Biochemist: The target is phosphoenolpyruvate--glycerone phosphotransferase from Bacillota, possibly a single domain of it: MIGLVIVSHSPKIAEGIVELCYEMVDEEIKIIPAGGTKDGRIGTDPIRIKEAIEKVYDEDGVGIIVDIGSSLMNAELAIELLEEKVRKKVIILDTPIVEGSISVAVQAYISNNMEDVLKAAEEARTTKKLQEQP

The starting binder is a nanobody, numbered sequentially along its chain: QVQLQESGGGLVQAGGSLRLSCAASGTISKAYQMGWYRQAPGKEREFVATITSGGITDYADSVKGRFTISRDNAKNTVYLQMNSLKPEDTAVYYCAVGRISLYFLESEVDYWGQGTQVTVSS

Predicted structure:
Amino acid sequence: MIGLVIVSHSPKIAEGIVELCYEMVDEEIKIIPAGGTKDGRIGTDPIRIKEAIEKVYDEDGVGIIVDIGSSLMNAELAIELLEEKVRKKVIILDTPIVEGSISVAVQAYISNNMEDVLKAAEEARTTKKLQEQP
Amino acid sequence: QVQLQESGGGLVQAGGSLRLSCAASGTISKAYQMGWYRQAPGKEREFVATITSGGITDYADSVKGRFTISRDNAKNTVYLQMNSLKPEDTAVYYCAVGRISLYFLESEVDYWGQGTQVTVSS
Repeated sequence: MIGLVIVSHSPKIAEGIVELCYEMVDEEIKIIPAGGTKDGRIGTDPIRIKEAIEKVYDEDGVGIIVDIGSSLMNAELAIELLEEKVRKKVIILDTPIVEGSISVAVQAYISNNMEDVLKAAEEARTTKKLQEQP
Repeated sequence: QVQLQESGGGLVQAGGSLRLSCAASGTISKAYQMGWYRQAPGKEREFVATITSGGITDYADSVKGRFTISRDNAKNTVYLQMNSLKPEDTAVYYCAVGRISLYFLESEVDYWGQGTQVTVSS
């Protein structure tokens, strides 16, 4: 089953998003936080992200969701550190970290298809919180 | 509120096996992991193993290849199969439950069991 890694500068935000995702999906999907530094401080760490990817890795692939700033760069570095076999199956999803993680987790759980997960990530990216008037 | 009850401890000769169980009462969120810590006499409590509801496992280096953690989500029960036991595995083993995190640090444990004694004789 597709695994998910949630990366935030705040380890507490990453953990809270994992909690929100599990309100919407059953336990069999692997979702793990990789926020903060090794010491639990604010920041991101490519070694932590790499280890999280390896812990959730499955032949079906891994989706990574990041917050802001250097989280994207550190996720890219983590992917470069992976074995080629794993690296080919890992993708960073361009989606808002809260609503995107929930949408992606639901889609990964129900279809287990990376194309569908990418579509869910894109839809979450373009969905407005305030409803537009026609 | 969660209460944890360990069982399966005892006395065993070196090279032997034991299986620990930890049953949780109450509701455990799917966003929680369950695991084991141990404390030998005169030493600090140390991480042994953990498992998430999704089946992500982690082990201390000292037990890799000898111990296997497993979980029955329907029963909210975690098991620790301990093979090839050594005298240095002698400790009180504590069930531990906390939120899913990358490393299951002792400071992140929300609920502890009372502990079960494992004694490995040479």

Structural biologist: All structures and effects on binding here are computed predictions, best taken as reasonable guesses rather than measurements.

Biochemist: Gain, loss or no change from S101I, in the binder's CDR3?

Structural biologist: A large predicted loss. Serine only grazes the target's E15, I32 and P33, and with isoleucine the binder finds no reliable placement. Perhaps a branched, greasy side chain cannot fit there. Serine stays.

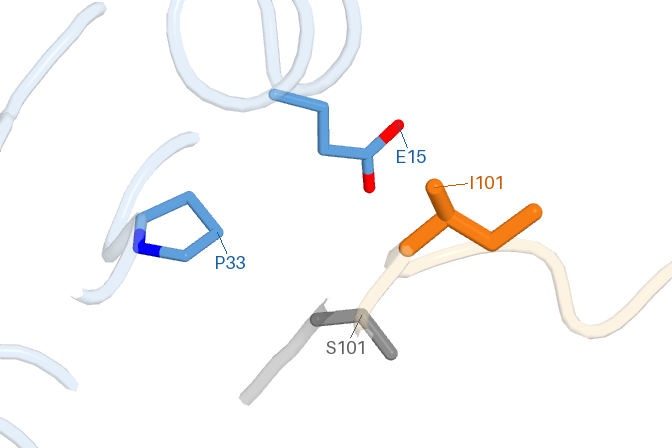
S101I beside target E15 and P33, with the old side chain gray, the new one orange and target residues blue. The close-ups each come from a single predicted structure, whose polar contacts are dashed; some don't hold up in repeat predictions, and the text doesn't count them.

Biochemist: Tell me plainly whether G54A, in CDR2, helps or harms binding.

Structural biologist: It is predicted to help. Glycine makes a backbone-to-backbone hydrogen bond with the target's E27. Alanine loses that here but rests against the target's K30, while binder S101 settles against target E15. A methyl group probably adds packing without demanding much room. This becomes the best design so far.

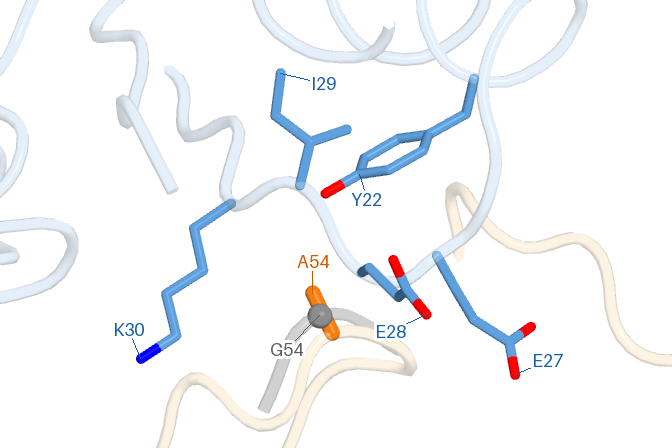
G54A with target Y22 and E27 through K30.

Biochemist: Is L105G, in CDR3, tolerated without loss of affinity?

Structural biologist: Yes, with predicted affinity about unchanged. Leucine only brushes the target's K38, and glycine makes no lasting contact, so the side chain seems to contribute little. Binder A54 regains the backbone bond to target E27, while S101 eases off target E15. We keep leucine.

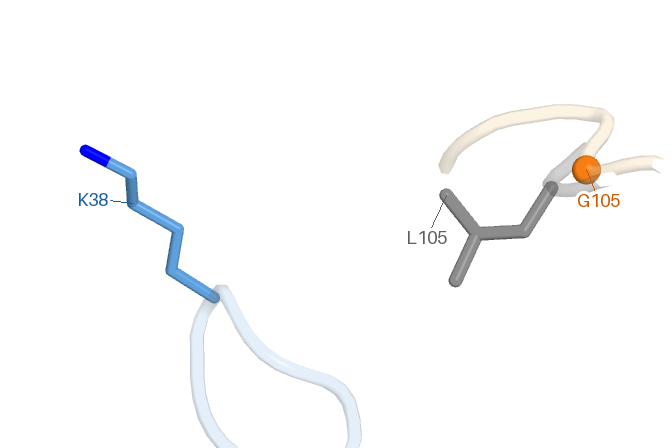
L105G with target K38.

Biochemist: Would L102Q, also in CDR3, make the binder better?

Structural biologist: Probably, yes, by the prediction. Leucine lies against R48, A52 and K55 on a target helix. Glutamine packs against R48 and A34, on a neighboring strand, and adds a hydrogen bond to R48's backbone, which leucine's side chain cannot do. That may explain the gain. The bond from this position's backbone to target K55 survives, and binder A54 bonds to target E27 again. Q102 joins A54 in the best design so far.

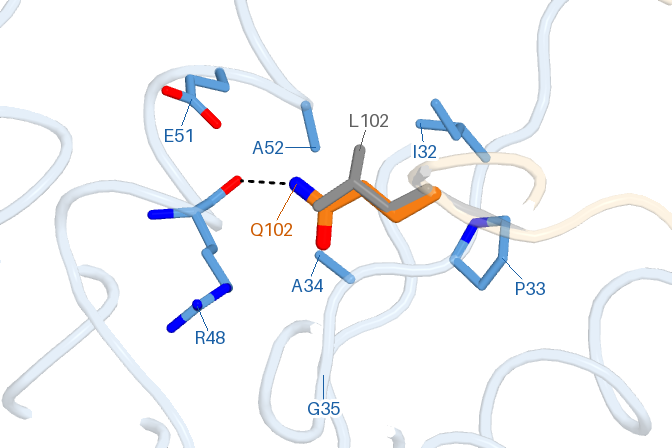
L102Q with target I32 through G35, R48, E51 and A52.

Biochemist: Gain, loss or no change from G55P, in CDR2?

Structural biologist: No real change is predicted. Glycine and proline both just skim the target's K30. The loop apparently accepts a rigid residue here but gains nothing, so glycine stays.

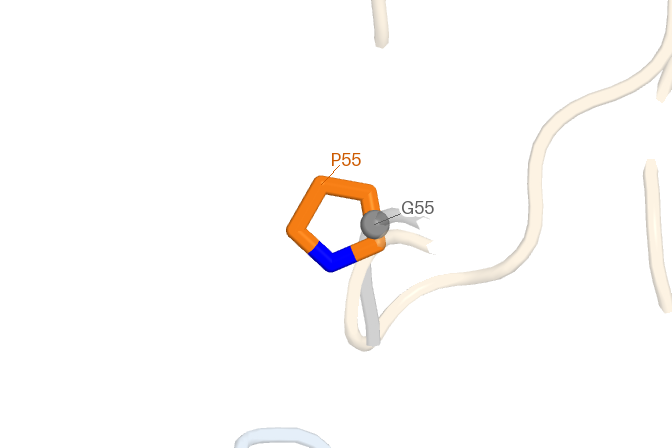
G55P, with no target residue close enough to be drawn.

Biochemist: Does A54P help or harm binding?

Structural biologist: It harms predicted binding. Alanine packs against the target's K30 and bonds to E27's backbone. Proline touches the whole stretch from E27 to K30 but loses that bond, and it has no backbone NH to donate. Its ring may also constrain the loop awkwardly. Touching more residues need not mean a better fit, and we keep alanine.

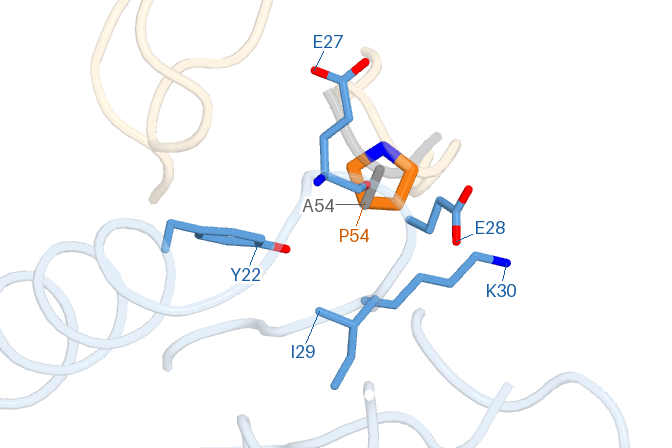
A54P with target Y22 and E27 through K30.

Biochemist: Is E108K, in CDR3, tolerated without loss of affinity?

Structural biologist: Yes, and predicted affinity even improves. Glutamate sits near the target's E15, negative against negative, whereas lysine forms a salt bridge with it. Turning repulsion into attraction is the likely benefit. The binder's K30 also gains a salt bridge to target D26, though A54's backbone bond to target E27 drops out. The best design so far now carries A54, Q102 and K108.

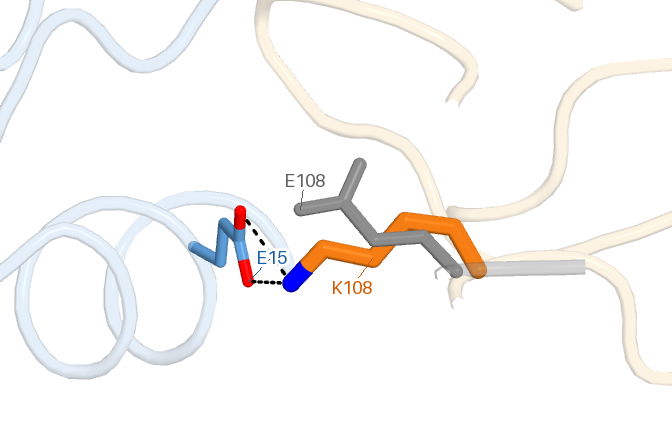
E108K with target E15.

Biochemist: Would G55P make the binder better with K108 in place?

Structural biologist: Probably not; the prediction looks unchanged. Proline, like glycine, still makes only glancing contact with the target's K30. The binder's framework residue N73 comes to rest on target E27, without evident benefit. Glycine remains.

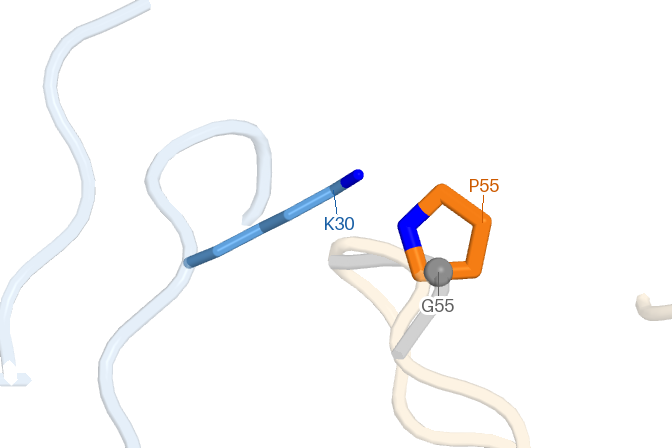
G55P with target K30.

Biochemist: Gain, loss or no change from Y103F, in CDR3?

Structural biologist: A large loss in predicted binding. Tyrosine leans on the target's K38 and R48 and hydrogen-bonds to E51. Phenylalanine, lacking only the hydroxyl, holds no stable contact, and the binder shifts position. In CDR1, its K30 loses its hold on target Y22, V25 and D26 and pairs with E27 instead, while its S29 and A31 pick up target E19 and E15. I infer that the hydroxyl helps anchor the whole arrangement. Tyrosine stays.

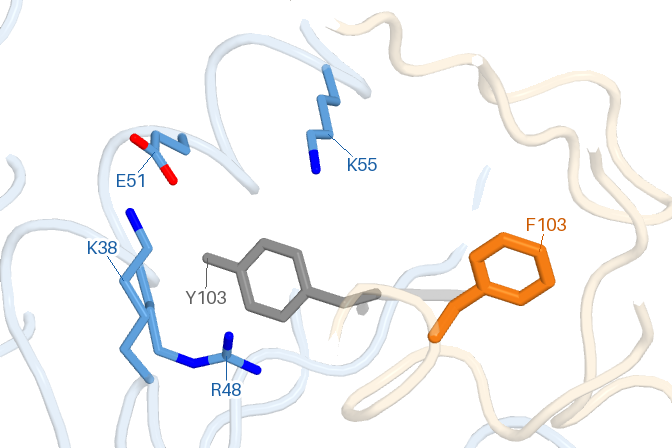
Y103F with target K38, R48, E51 and K55.

Biochemist: Tell me plainly whether S53G, in CDR2, helps or harms.

Structural biologist: Neither, really, in the prediction. Serine rests against the target's E27, and glycine hardly reaches it. Binder A54's backbone bond to E27 returns, perhaps compensating. The swap is not carried forward.

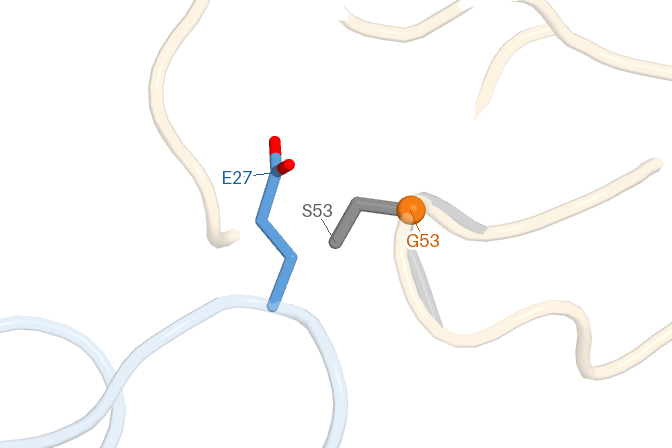
S53G with target E27.

Biochemist: Is I56L, in CDR2, tolerated without loss of affinity?

Structural biologist: No, predicted affinity falls. Isoleucine nestles against the target's K30, I32, K55 and V56, and leucine keeps all but I32. Binder I100 also leaves target P33, and Q102 loses its backbone bond to target K55. The two side chains are equally large and greasy, so the position of the branch seems to matter. We keep isoleucine.

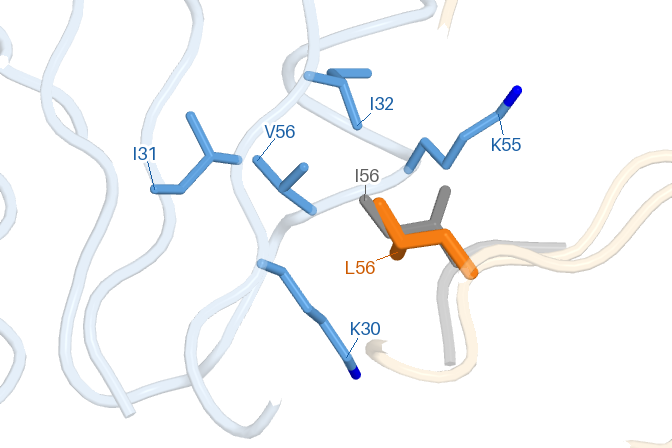
I56L with target K30, I31, I32, K55 and V56.

Biochemist: Would I56Q make the binder better?

Structural biologist: Probably not; predicted binding looks far worse. Of isoleucine's partners on the target, glutamine retains only K30. Binder D58 stops packing against target K55, and I100 again leaves target P33. A polar amide probably suits the patch around target I32 and V56 poorly, so this spot seems to need both hydrophobicity and the proper shape. Isoleucine stays.

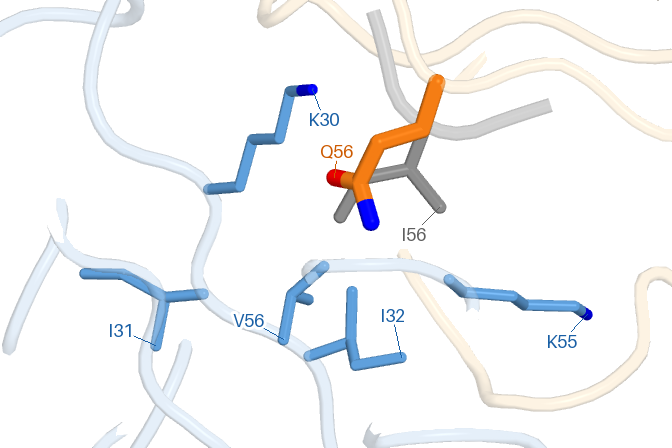
I56Q with target K30, I31, I32, K55 and V56.

Biochemist: Gain, loss or no change from S101G?

Structural biologist: A predicted loss. In the best design so far, serine packs against the target's E15, whereas glycine only grazes E15 and P33. Binder A31 and I100 both lose target Y22, though I100 picks up V18. Glycine may loosen the loop. Since isoleucine also fares badly, the position seems to want a small side chain, and serine remains.

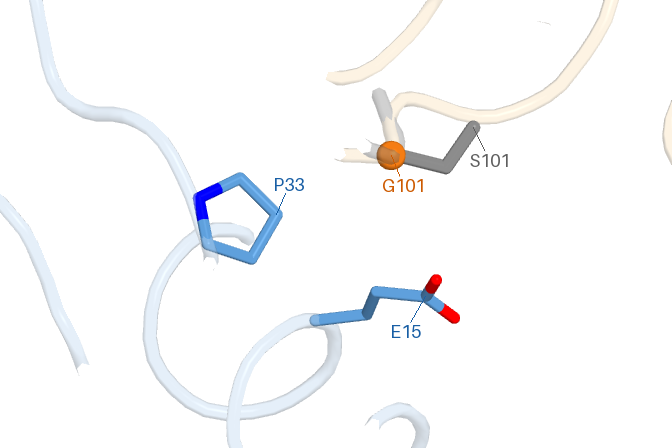
S101G with target E15 and P33.

Biochemist: Does A54D help or harm binding?

Structural biologist: It is predicted to harm it greatly. Alanine sits against the target's K30, but with aspartate no dependable complex emerges, leaving no new contacts to interpret. Pairing with that lysine might seem attractive, yet the same target loop carries D26, E27 and E28, so repulsion or crowding is plausible. We keep alanine.

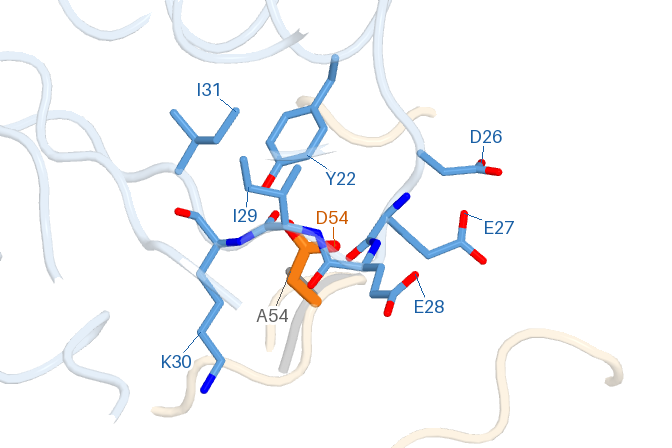
A54D laid onto the earlier design's pose, with target Y22 and D26 through I31.

Biochemist: Is Q102D tolerated without loss of affinity?

Structural biologist: No, the predicted loss is large. Glutamine packs against the target's A34 and R48 and hydrogen-bonds with R48 and K55; the aspartate variant has no convincing placement. Aspartate is shorter, lacks the amide donor and brings negative charge near target E51, any of which could explain why it fares poorly where neutral leucine and glutamine fit. Glutamine stays.

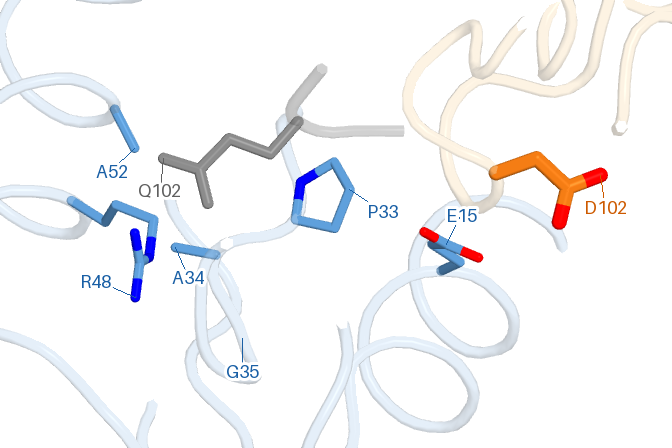
Q102D laid onto the earlier design's pose, with target E15, P33, A34, G35, R48 and A52.

Biochemist: Which design comes out best overall?

Structural biologist: The one combining G54A, L102Q and E108K. It is predicted to bind far better than the start, with a confidently modelled interface.

Its sequence is: QVQLQESGGGLVQAGGSLRLSCAASGTISKAYQMGWYRQAPGKEREFVATITSAGITDYADSVKGRFTISRDNAKNTVYLQMNSLKPEDTAVYYCAVGRISQYFLESKVDYWGQGTQVTVSS

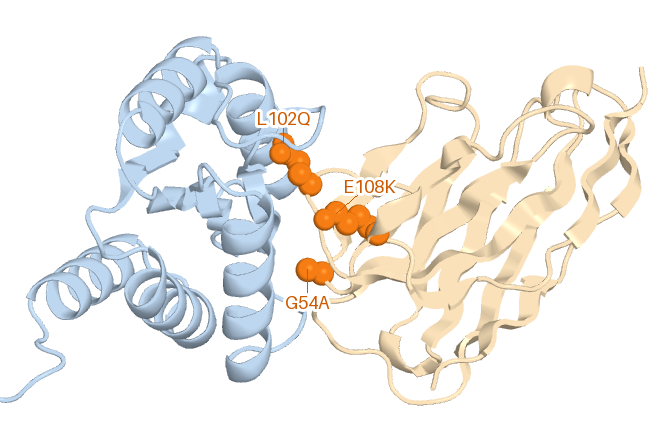
The whole final complex, with the target pale blue, the binder pale orange and side chains that differ from the start as orange spheres.

Biochemist: So what does this target want from a binder?

Structural biologist: In CDR3, the predictions favor tyrosine at 103, with its hydroxyl reaching target E51, and a neutral hydrogen-bonding glutamine at 102 beside target R48. They favor a positive charge at 108 facing target E15 and a small serine at 101. In CDR2, they favor isoleucine at 56 against target I32 and V56, and a compact alanine at 54 beside the acidic loop.

The modelled interface also rests on binder K30 pairing with target D26, D58 pairing with target K55, and A31 and I100 packing against target Y22, though no trial varies those. Binder positions 53, 55 and 105 accept the swaps tried, without benefit.

The predictions argue against acidic residues at 54, 102 or 108, proline at 54, a different shape or a polar side chain at 56, either bulk or glycine at 101, and removing the hydroxyl at 103.